User: The target is the thiamine biosynthesis protein ThiS from the Bacillus cereus group: MKLFLTDHLLVRLGNEVKLEDNGTFFVDVNTYKDLKNELKKYPLYTELYQEDGKLKNKYFLVLNNEVIEEEHIEKIQFNSDMELTVLLQFAGG

The starting design is a 94-residue minibinder: SIPALPKELKRLYYKAQYFFARLDRAIGVVEETGDDKKAEIDKLLKNLRATKRKMDAVLAELEALGYESETIKEYVEYFNEDAAKIAEGLALIN

Modelled complex:
Amino acid sequence: MKLFLTDHLLVRLGNEVKLEDNGTFFVDVNTYKDLKNELKKYPLYTELYQEDGKLKNKYFLVLNNEVIEEEHIEKIQFNSDMELTVLLQFAGG
Amino acid sequence: SIPALPKELKRLYYKAQYFFARLDRAIGVVEETGDDKKAEIDKLLKNLRATKRKMDAVLAELEALGYESETIKEYVEYFNEDAAKIAEGLALIN
Repeated sequence: MKLFLTDHLLVRLGNEVKLEDNGTFFVDVNTYKDLKNELKKYPLYTELYQEDGKLKNKYFLVLNNEVIEEEHIEKIQFNSDMELTVLLQFAGG
Repeated sequence: SIPALPKELKRLYYKAQYFFARLDRAIGVVEETGDDKKAEIDKLLKNLRATKRKMDAVLAELEALGYESETIKEYVEYFNEDAAKIAEGLALIN
């Protein structure tokens, strides 16, 4: 699956992470749980998730152009063409 | 019911934020590399305009019902702010 992040979140992956042509981060995982575990390698994890592993309330998820809630995405099997976007709710307001 | 309309407006605004984020990335790629992203940008703009039309329809219904709130005003204000930023970016790459 591919992870699309805005620039302020991208810096939380570090400078040495290889990005795809459109600036997405490819992660070879099949589930949201495995994605979260993979992200624990990076400072991005503590920016996005609470100590209990739930997404911080200030973020929301978009899977392939559709807004999706965390409890629903936990049931989805990823493939290599799926793109997950993480966005800040009311970021500039 | 009235509570359903504010939730629909929130959902549409989040969808608009997604298209704004994708537009910002595509514009940045054009600025940095000169790569041709016209087709992608055009598709994103069409989706954003469609989302705005749906938002305007919900806002018109809320106004007709006499429903006003600071949250609704914030969604409109933030949409306009993001739209202005995208318009500036598009002008720089044309």

Where do they meet?

Model: All structures and binding outcomes here are computed, not measured. The binder's helix 1 lies against target strands carrying F4, F60, V62, E83 and T85, and reaches neighboring loops. Helix 3 approaches the target's C-terminal tail. Each round alters the best design so far, called the template.

User: What does Y75I do to the starting design?

Model: The binder's Y75, in helix 3, has no steady partner on the target. With isoleucine there, the model finds binding about as likely as before. Both I75 and the binder's Y13 now touch target F90, but these contacts bring no evident advantage, and the template stays.

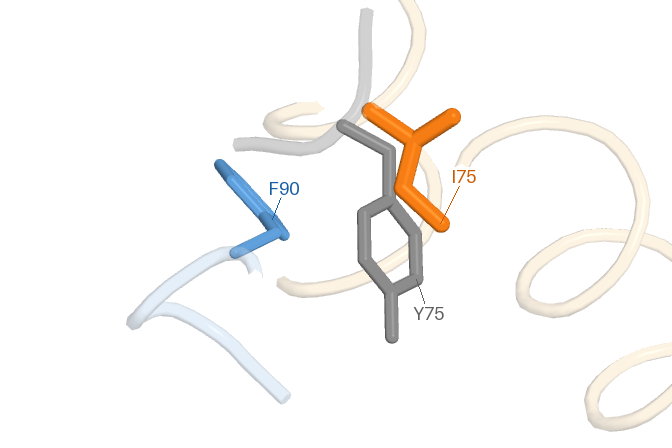
Y75I near target F90, with the old side chain gray, the new one orange and target residues blue. The close-ups each come from a single predicted structure, whose polar contacts are dashed; the text follows the consensus of the predictions, so the two can differ.

User: What about R22Y?

Model: R22, in helix 1, rests against target F4 and forms a salt bridge with target E83. The variant is less likely to bind, by the model, and is dropped. It has no reliable pose to inspect, though losing the charge pair is a plausible cause.

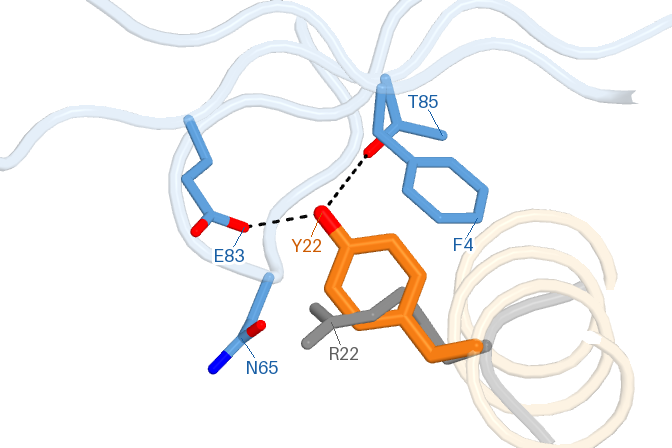
R22Y with target F4, N65, E83 and T85.

User: And Y14F together with A21I?

Model: In helix 1, Y14 lies against target F60 and Q89 and hydrogen-bonds to the latter, while A21 just grazes target F4, T6 and L87. The pair lowers the predicted likelihood of binding, so the template stands. One change removes a hydroxyl and the other adds bulk, but with the binder's placement uncertain, neither can be singled out.

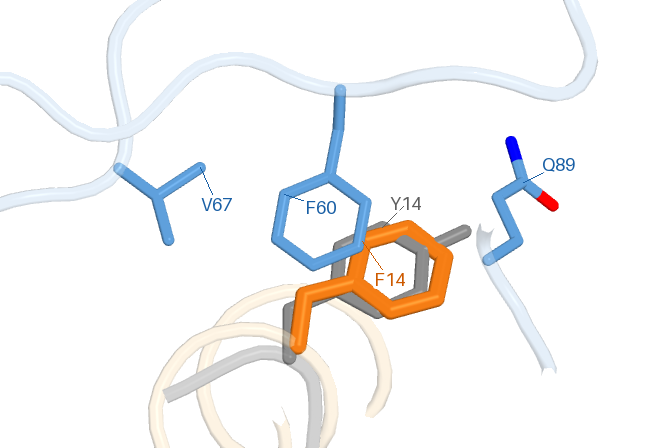
Y14F beside target F60, V67 and Q89.

User: How does R25N fare?

Model: R25, further along helix 1, touches target F4, hydrogen-bonds to the backbone of target L5 and pairs with target D7. The model rates the asparagine version less likely to bind, and it is set aside. No dependable pose emerges, but a short, neutral side chain probably cannot replace arginine's reach and charge.

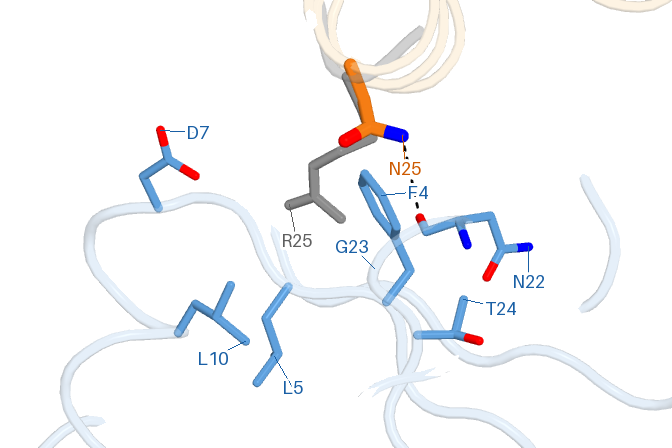
R25N among target F4, L5, D7 and N22.

User: What happens with R25F?

Model: This replaces the same arginine, with its links to target F4, L5 and D7. Binding becomes more likely, by the model, and R25F enters the template. The ring nestles against target F4, L19, N22 and G23, while the binder's K37 gains a hydrogen bond to the backbone of target D21. Covering this patch with a flat, nonpolar ring seems worth more than arginine's polar bonds.

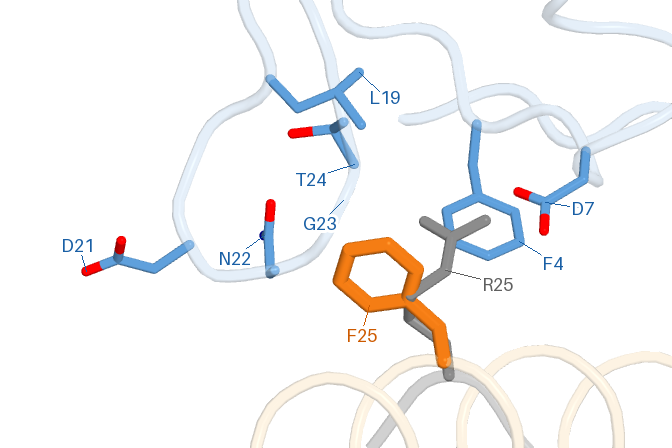
R25F among target F4, L19, D21, N22 and G23.

User: What about K15Q with R22Y?

Model: Both helix 1 residues form salt bridges, K15 with target E66 and R22 with target E83, and R22 also touches target F4. The model makes this variant far less likely to bind and cannot place it confidently. Removing both positive charges opposite acidic residues may explain that, although the share due to K15Q is unknown. Neither change is kept.

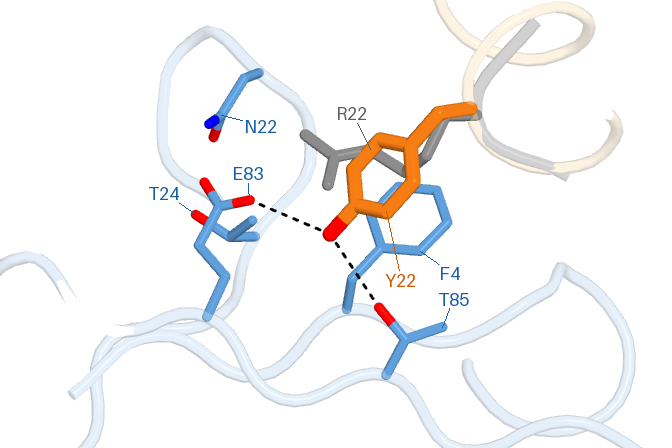
R22Y facing target F4, E83 and T85.

User: And Q17T with D35K?

Model: In the template, Q17 of helix 1 leans on target F60, and the loop residue D35 has no lasting target contact. Together the changes make binding more likely in the model, and both are carried forward. T17 still meets F60, and K35 forms a salt bridge with target D21. Reversing the charge near an aspartate is an appealing explanation, but the threonine may contribute too.

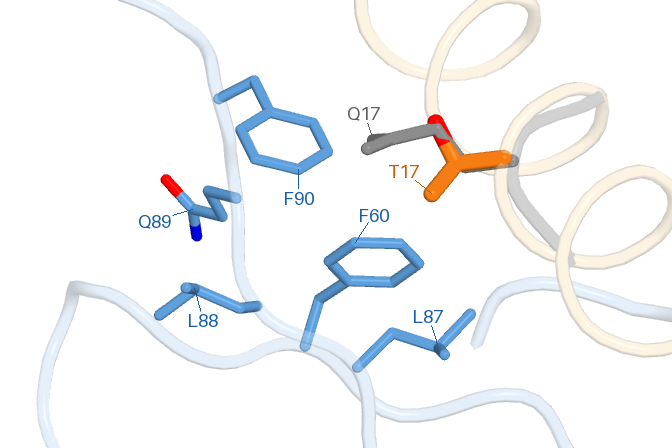
Q17T near target F60, L87 and Q89.

User: What does F25M do?

Model: The binder's F25 sits against target F4, N22 and G23. With methionine, predicted binding is far less likely, so F25 stays. M25 reaches F4 and G23 but no longer N22. Being nonpolar is apparently not enough, since a flexible chain may cover this surface less well than a rigid ring.

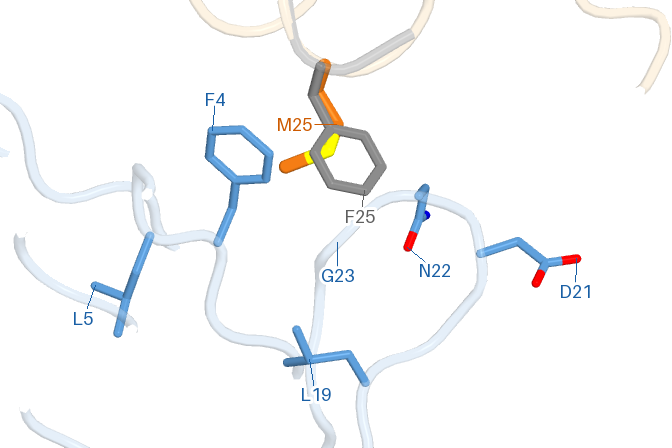
F25M beside target F4, N22 and G23.

User: How about K37R and Y78I?

Model: K37, in a binder loop, hydrogen-bonds to the backbone of target D21, and Y78 of helix 3 currently touches target F90. This pair is less likely to bind, by the model, and is discarded. R37 keeps the hydrogen bond and also presses against D21, while I78 still meets F90. The contacts do not explain the decline.

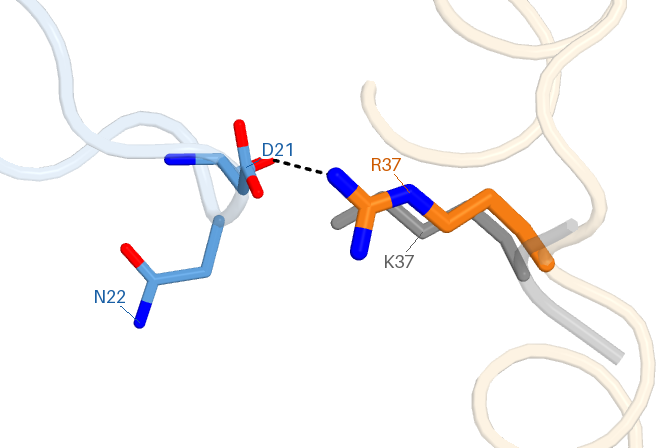
K37R next to target D21 and N22.

User: What comes of A21V with F25R?

Model: A21 only skims target F4, T6 and L87, whereas F25 covers target F4, N22 and G23. The model judges binding less likely, leaving the template unchanged.

V21 settles against F4 and L87. R25 touches F4, pairs with target D7 and hydrogen-bonds to the target backbone at L5 and N22. Elsewhere, the binder's F19 meets target N65 and its E74 meets target F90, but Y14 leaves target V67 and K37 loses its bond to target D21. The gains may not repay these losses and the missing ring, though the valine's own effect is unresolved.

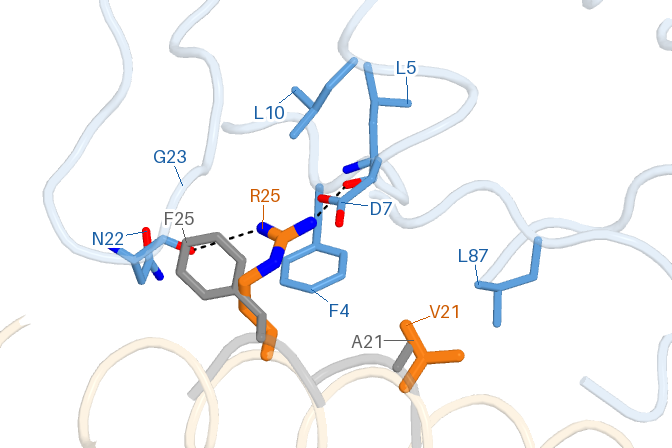
F25R and A21V with target F4, L5, D7, N22 and L87.

User: And F25H with Y75F?

Model: F25 lies on target F4, N22 and G23, and Y75 has no regular partner. By the model, the result is far less likely to bind, and neither change survives. H25 keeps those neighbors and adds a hydrogen bond to the G23 backbone. F75 reaches target F90, while the binder's Y13 loses F90 and its Y14 loses target V67. Histidine's more polar ring may suit the patch poorly, but Y75F could share the blame.

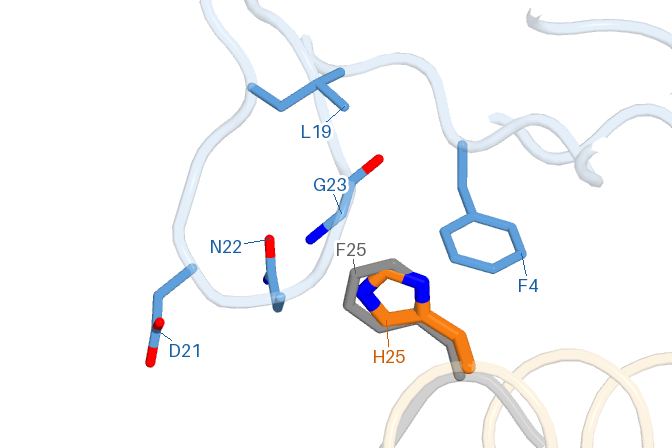
F25H against target F4, N22 and G23.

User: What about F25N with T71H?

Model: F25 again starts on target F4, N22 and G23, while T71 in helix 3 makes no steady target contact. The predicted chance of binding falls sharply, so the template holds. N25 retains only F4, and H71 finds no partner. Lost coverage at position 25 is the likelier cause, although this round does not isolate it.

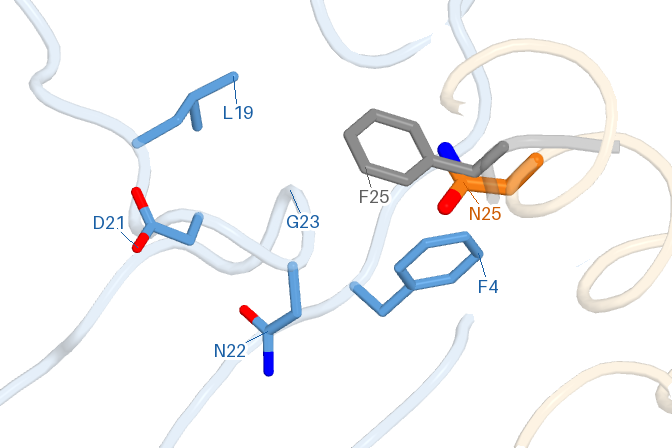
F25N near target F4, N22 and G23.

User: What does R22Y do alone on the present template?

Model: R22 still has its contact with target F4 and its salt bridge to target E83. The model again finds the tyrosine version less likely to bind, and R22 is retained. Y22 touches F4 and hydrogen-bonds to target E83 and T85. Nearby, the binder's Y18 trades its hydrogen bond with target N65 for one to the backbone of target N64 and leaves target L87, while F25 picks up target L19. Neutral hydrogen bonds seem a poor substitute for the charge pair.

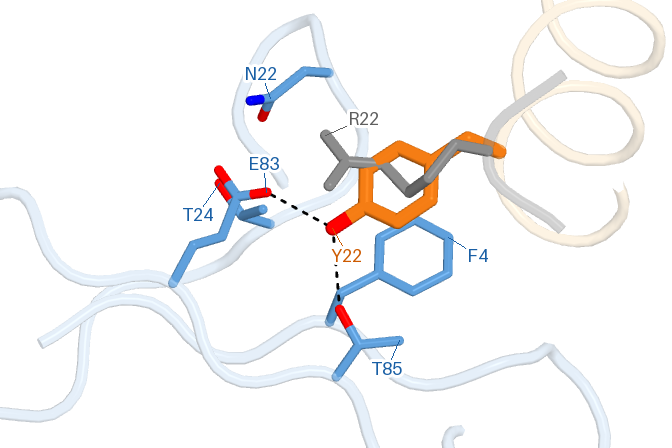
R22Y alongside target F4, E83 and T85.

User: How does Y14G turn out?

Model: Y14 spans target F60, V67 and Q89, with a hydrogen bond to Q89. Removing its side chain leaves the design about as likely to bind, by the model, and the template is kept. G14 hardly reaches target F60, V67 and L87. The binder's T17 gains L87 as Y18 loses it, and Y18 again shifts its hydrogen bond from target N65 to the N64 backbone. The tyrosine may offer little net benefit, or the rearrangement may compensate.

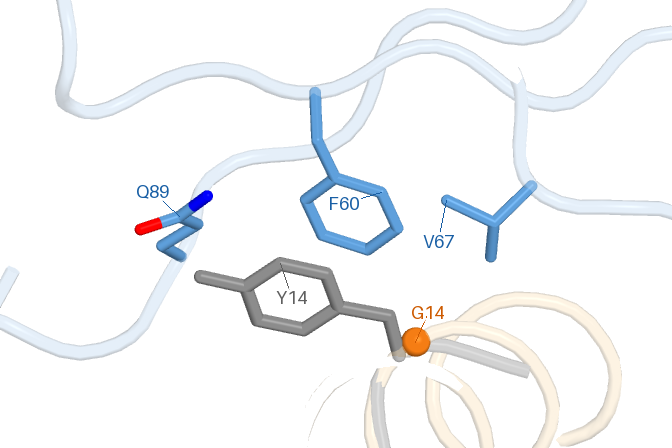
Y14G opposite target F60, V67 and Q89.

User: And Y14L with R22P?

Model: Y14 contacts target F60, V67 and Q89, and R22 engages target F4 and E83. Binding is far less likely in the model, and the pair is rejected. There is no trustworthy pose, but proline cannot form the salt bridge and lacks the backbone NH that a helix uses, so it may well distort helix 1.

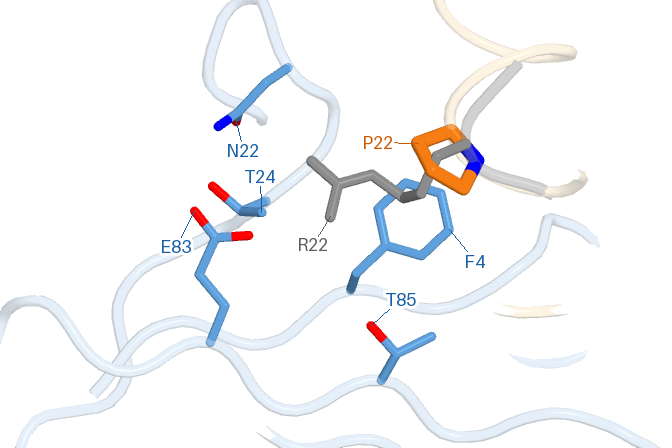
R22P, laid onto the earlier design's pose, with target F4, E83 and T85.

User: What about Y14L by itself?

Model: It replaces the ring that lies on target F60, V67 and Q89, along with the hydrogen bond to Q89. This design is more likely to bind, by the model, and becomes the template. L14 keeps the same neighbors without that bond. The binder's R11 now pairs with target E66, F19 meets target N65, and A21 rests on target L87. A compact nonpolar side chain may let the helix seat better while preserving packing that glycine gives up. The result also points to proline as the problem in the previous round.

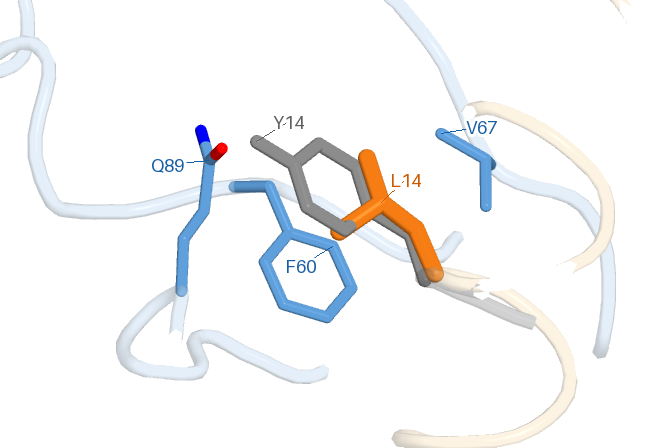
Y14L beside target F60, V67 and Q89.

User: What do A4E and F25R do together?

Model: The binder's A4, early in helix 1, has no stable target contact, while F25 occupies the patch at target F4, N22 and G23. The model calls the combination less likely to bind, so it is not adopted. E4 remains unpartnered. R25 touches F4, pairs with target D7 and hydrogen-bonds to the target backbone at L5 and G23, but K37 lets go of target D21. That suggests position 25 is responsible.

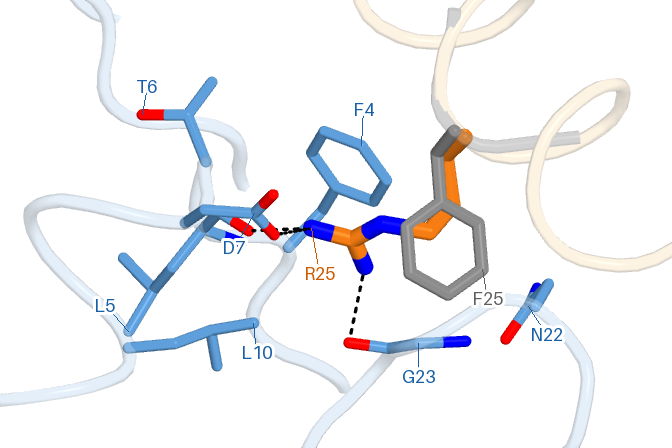
F25R with target F4, L5, D7 and G23.

User: And F25R alone?

Model: The same ring comes off target F4, N22 and G23, now with the binder's A4 intact. Predicted binding is again less likely, and F25 remains. R25 makes the same contacts as in the previous round, while K37 loses its bond to target D21 and R11 its bridge to target E66. Arginine is thus enough to cause a decline, perhaps because its polar bonds cannot repay the lost packing and the disturbed contacts elsewhere.

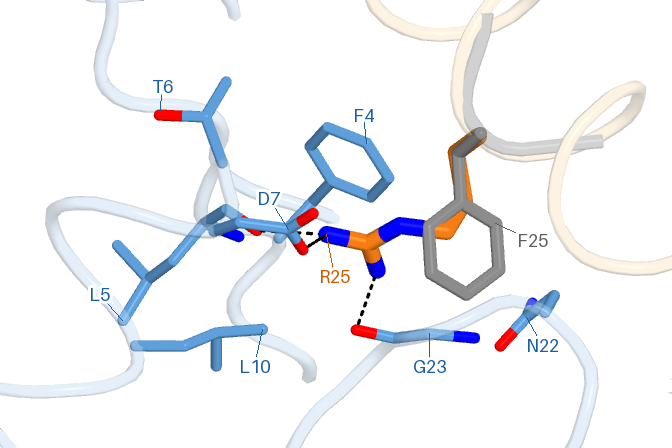
F25R among target F4, L5, D7, N22 and G23.

User: How about Y13V with Y78M?

Model: Y13, in helix 1, only brushes target F90 and A91, and Y78 now lies against A91. The model sees essentially no difference in the likelihood of binding, so the template stays. V13 has no steady contact, and M78 touches F90 instead of A91. This edge of the interface appears to tolerate some variation.

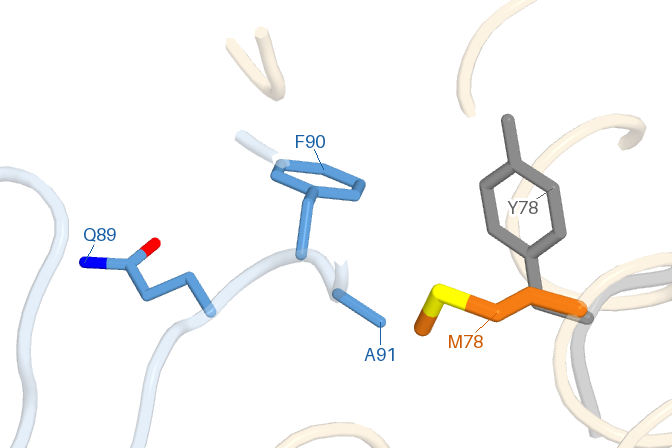
Y78M near target Q89, F90 and A91.

User: Which design ranks highest overall?

Model: The one carrying Y14L, Q17T, R25F and D35K, which is far more likely to bind than the start, by the model, and has a confidently predicted interface. Its sequence is: SIPALPKELKRLYLKATYFFARLDFAIGVVEETGKDKKAEIDKLLKNLRATKRKMDAVLAELEALGYESETIKEYVEYFNEDAAKIAEGLALIN

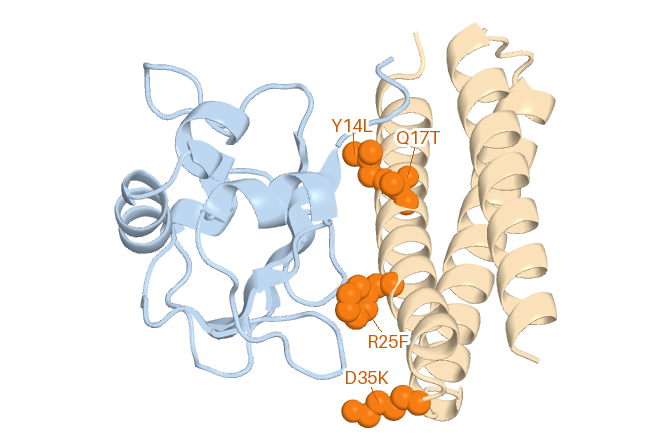
The whole final complex, with the target pale blue, the binder pale orange and side chains that differ from the start as orange spheres.

User: What does this target want from a binder?

Model: The predictions favor a helix 1 that combines nonpolar packing with well-placed positive charges. The clearest preferences are phenylalanine at binder position 25, over target F4, N22 and G23, arginine at 22, paired with target E83, and leucine at 14, against target F60, V67 and Q89.

T17 on target F60 and K35 opposite target D21 are favored as a pair. The modelled interface also includes Y18 across target V62, N65, T85 and L87, R11 and K15 beside target E66, and K37 at the D21 backbone, though no round changes any of these alone.

The predictions argue against polar or flexible replacements for the binder's F25, and against tyrosine or proline in place of its R22. They give little reason to chase extra contact with target F90, or to add hydrogen bonds at the cost of the ring at 25 or the salt bridge at 22.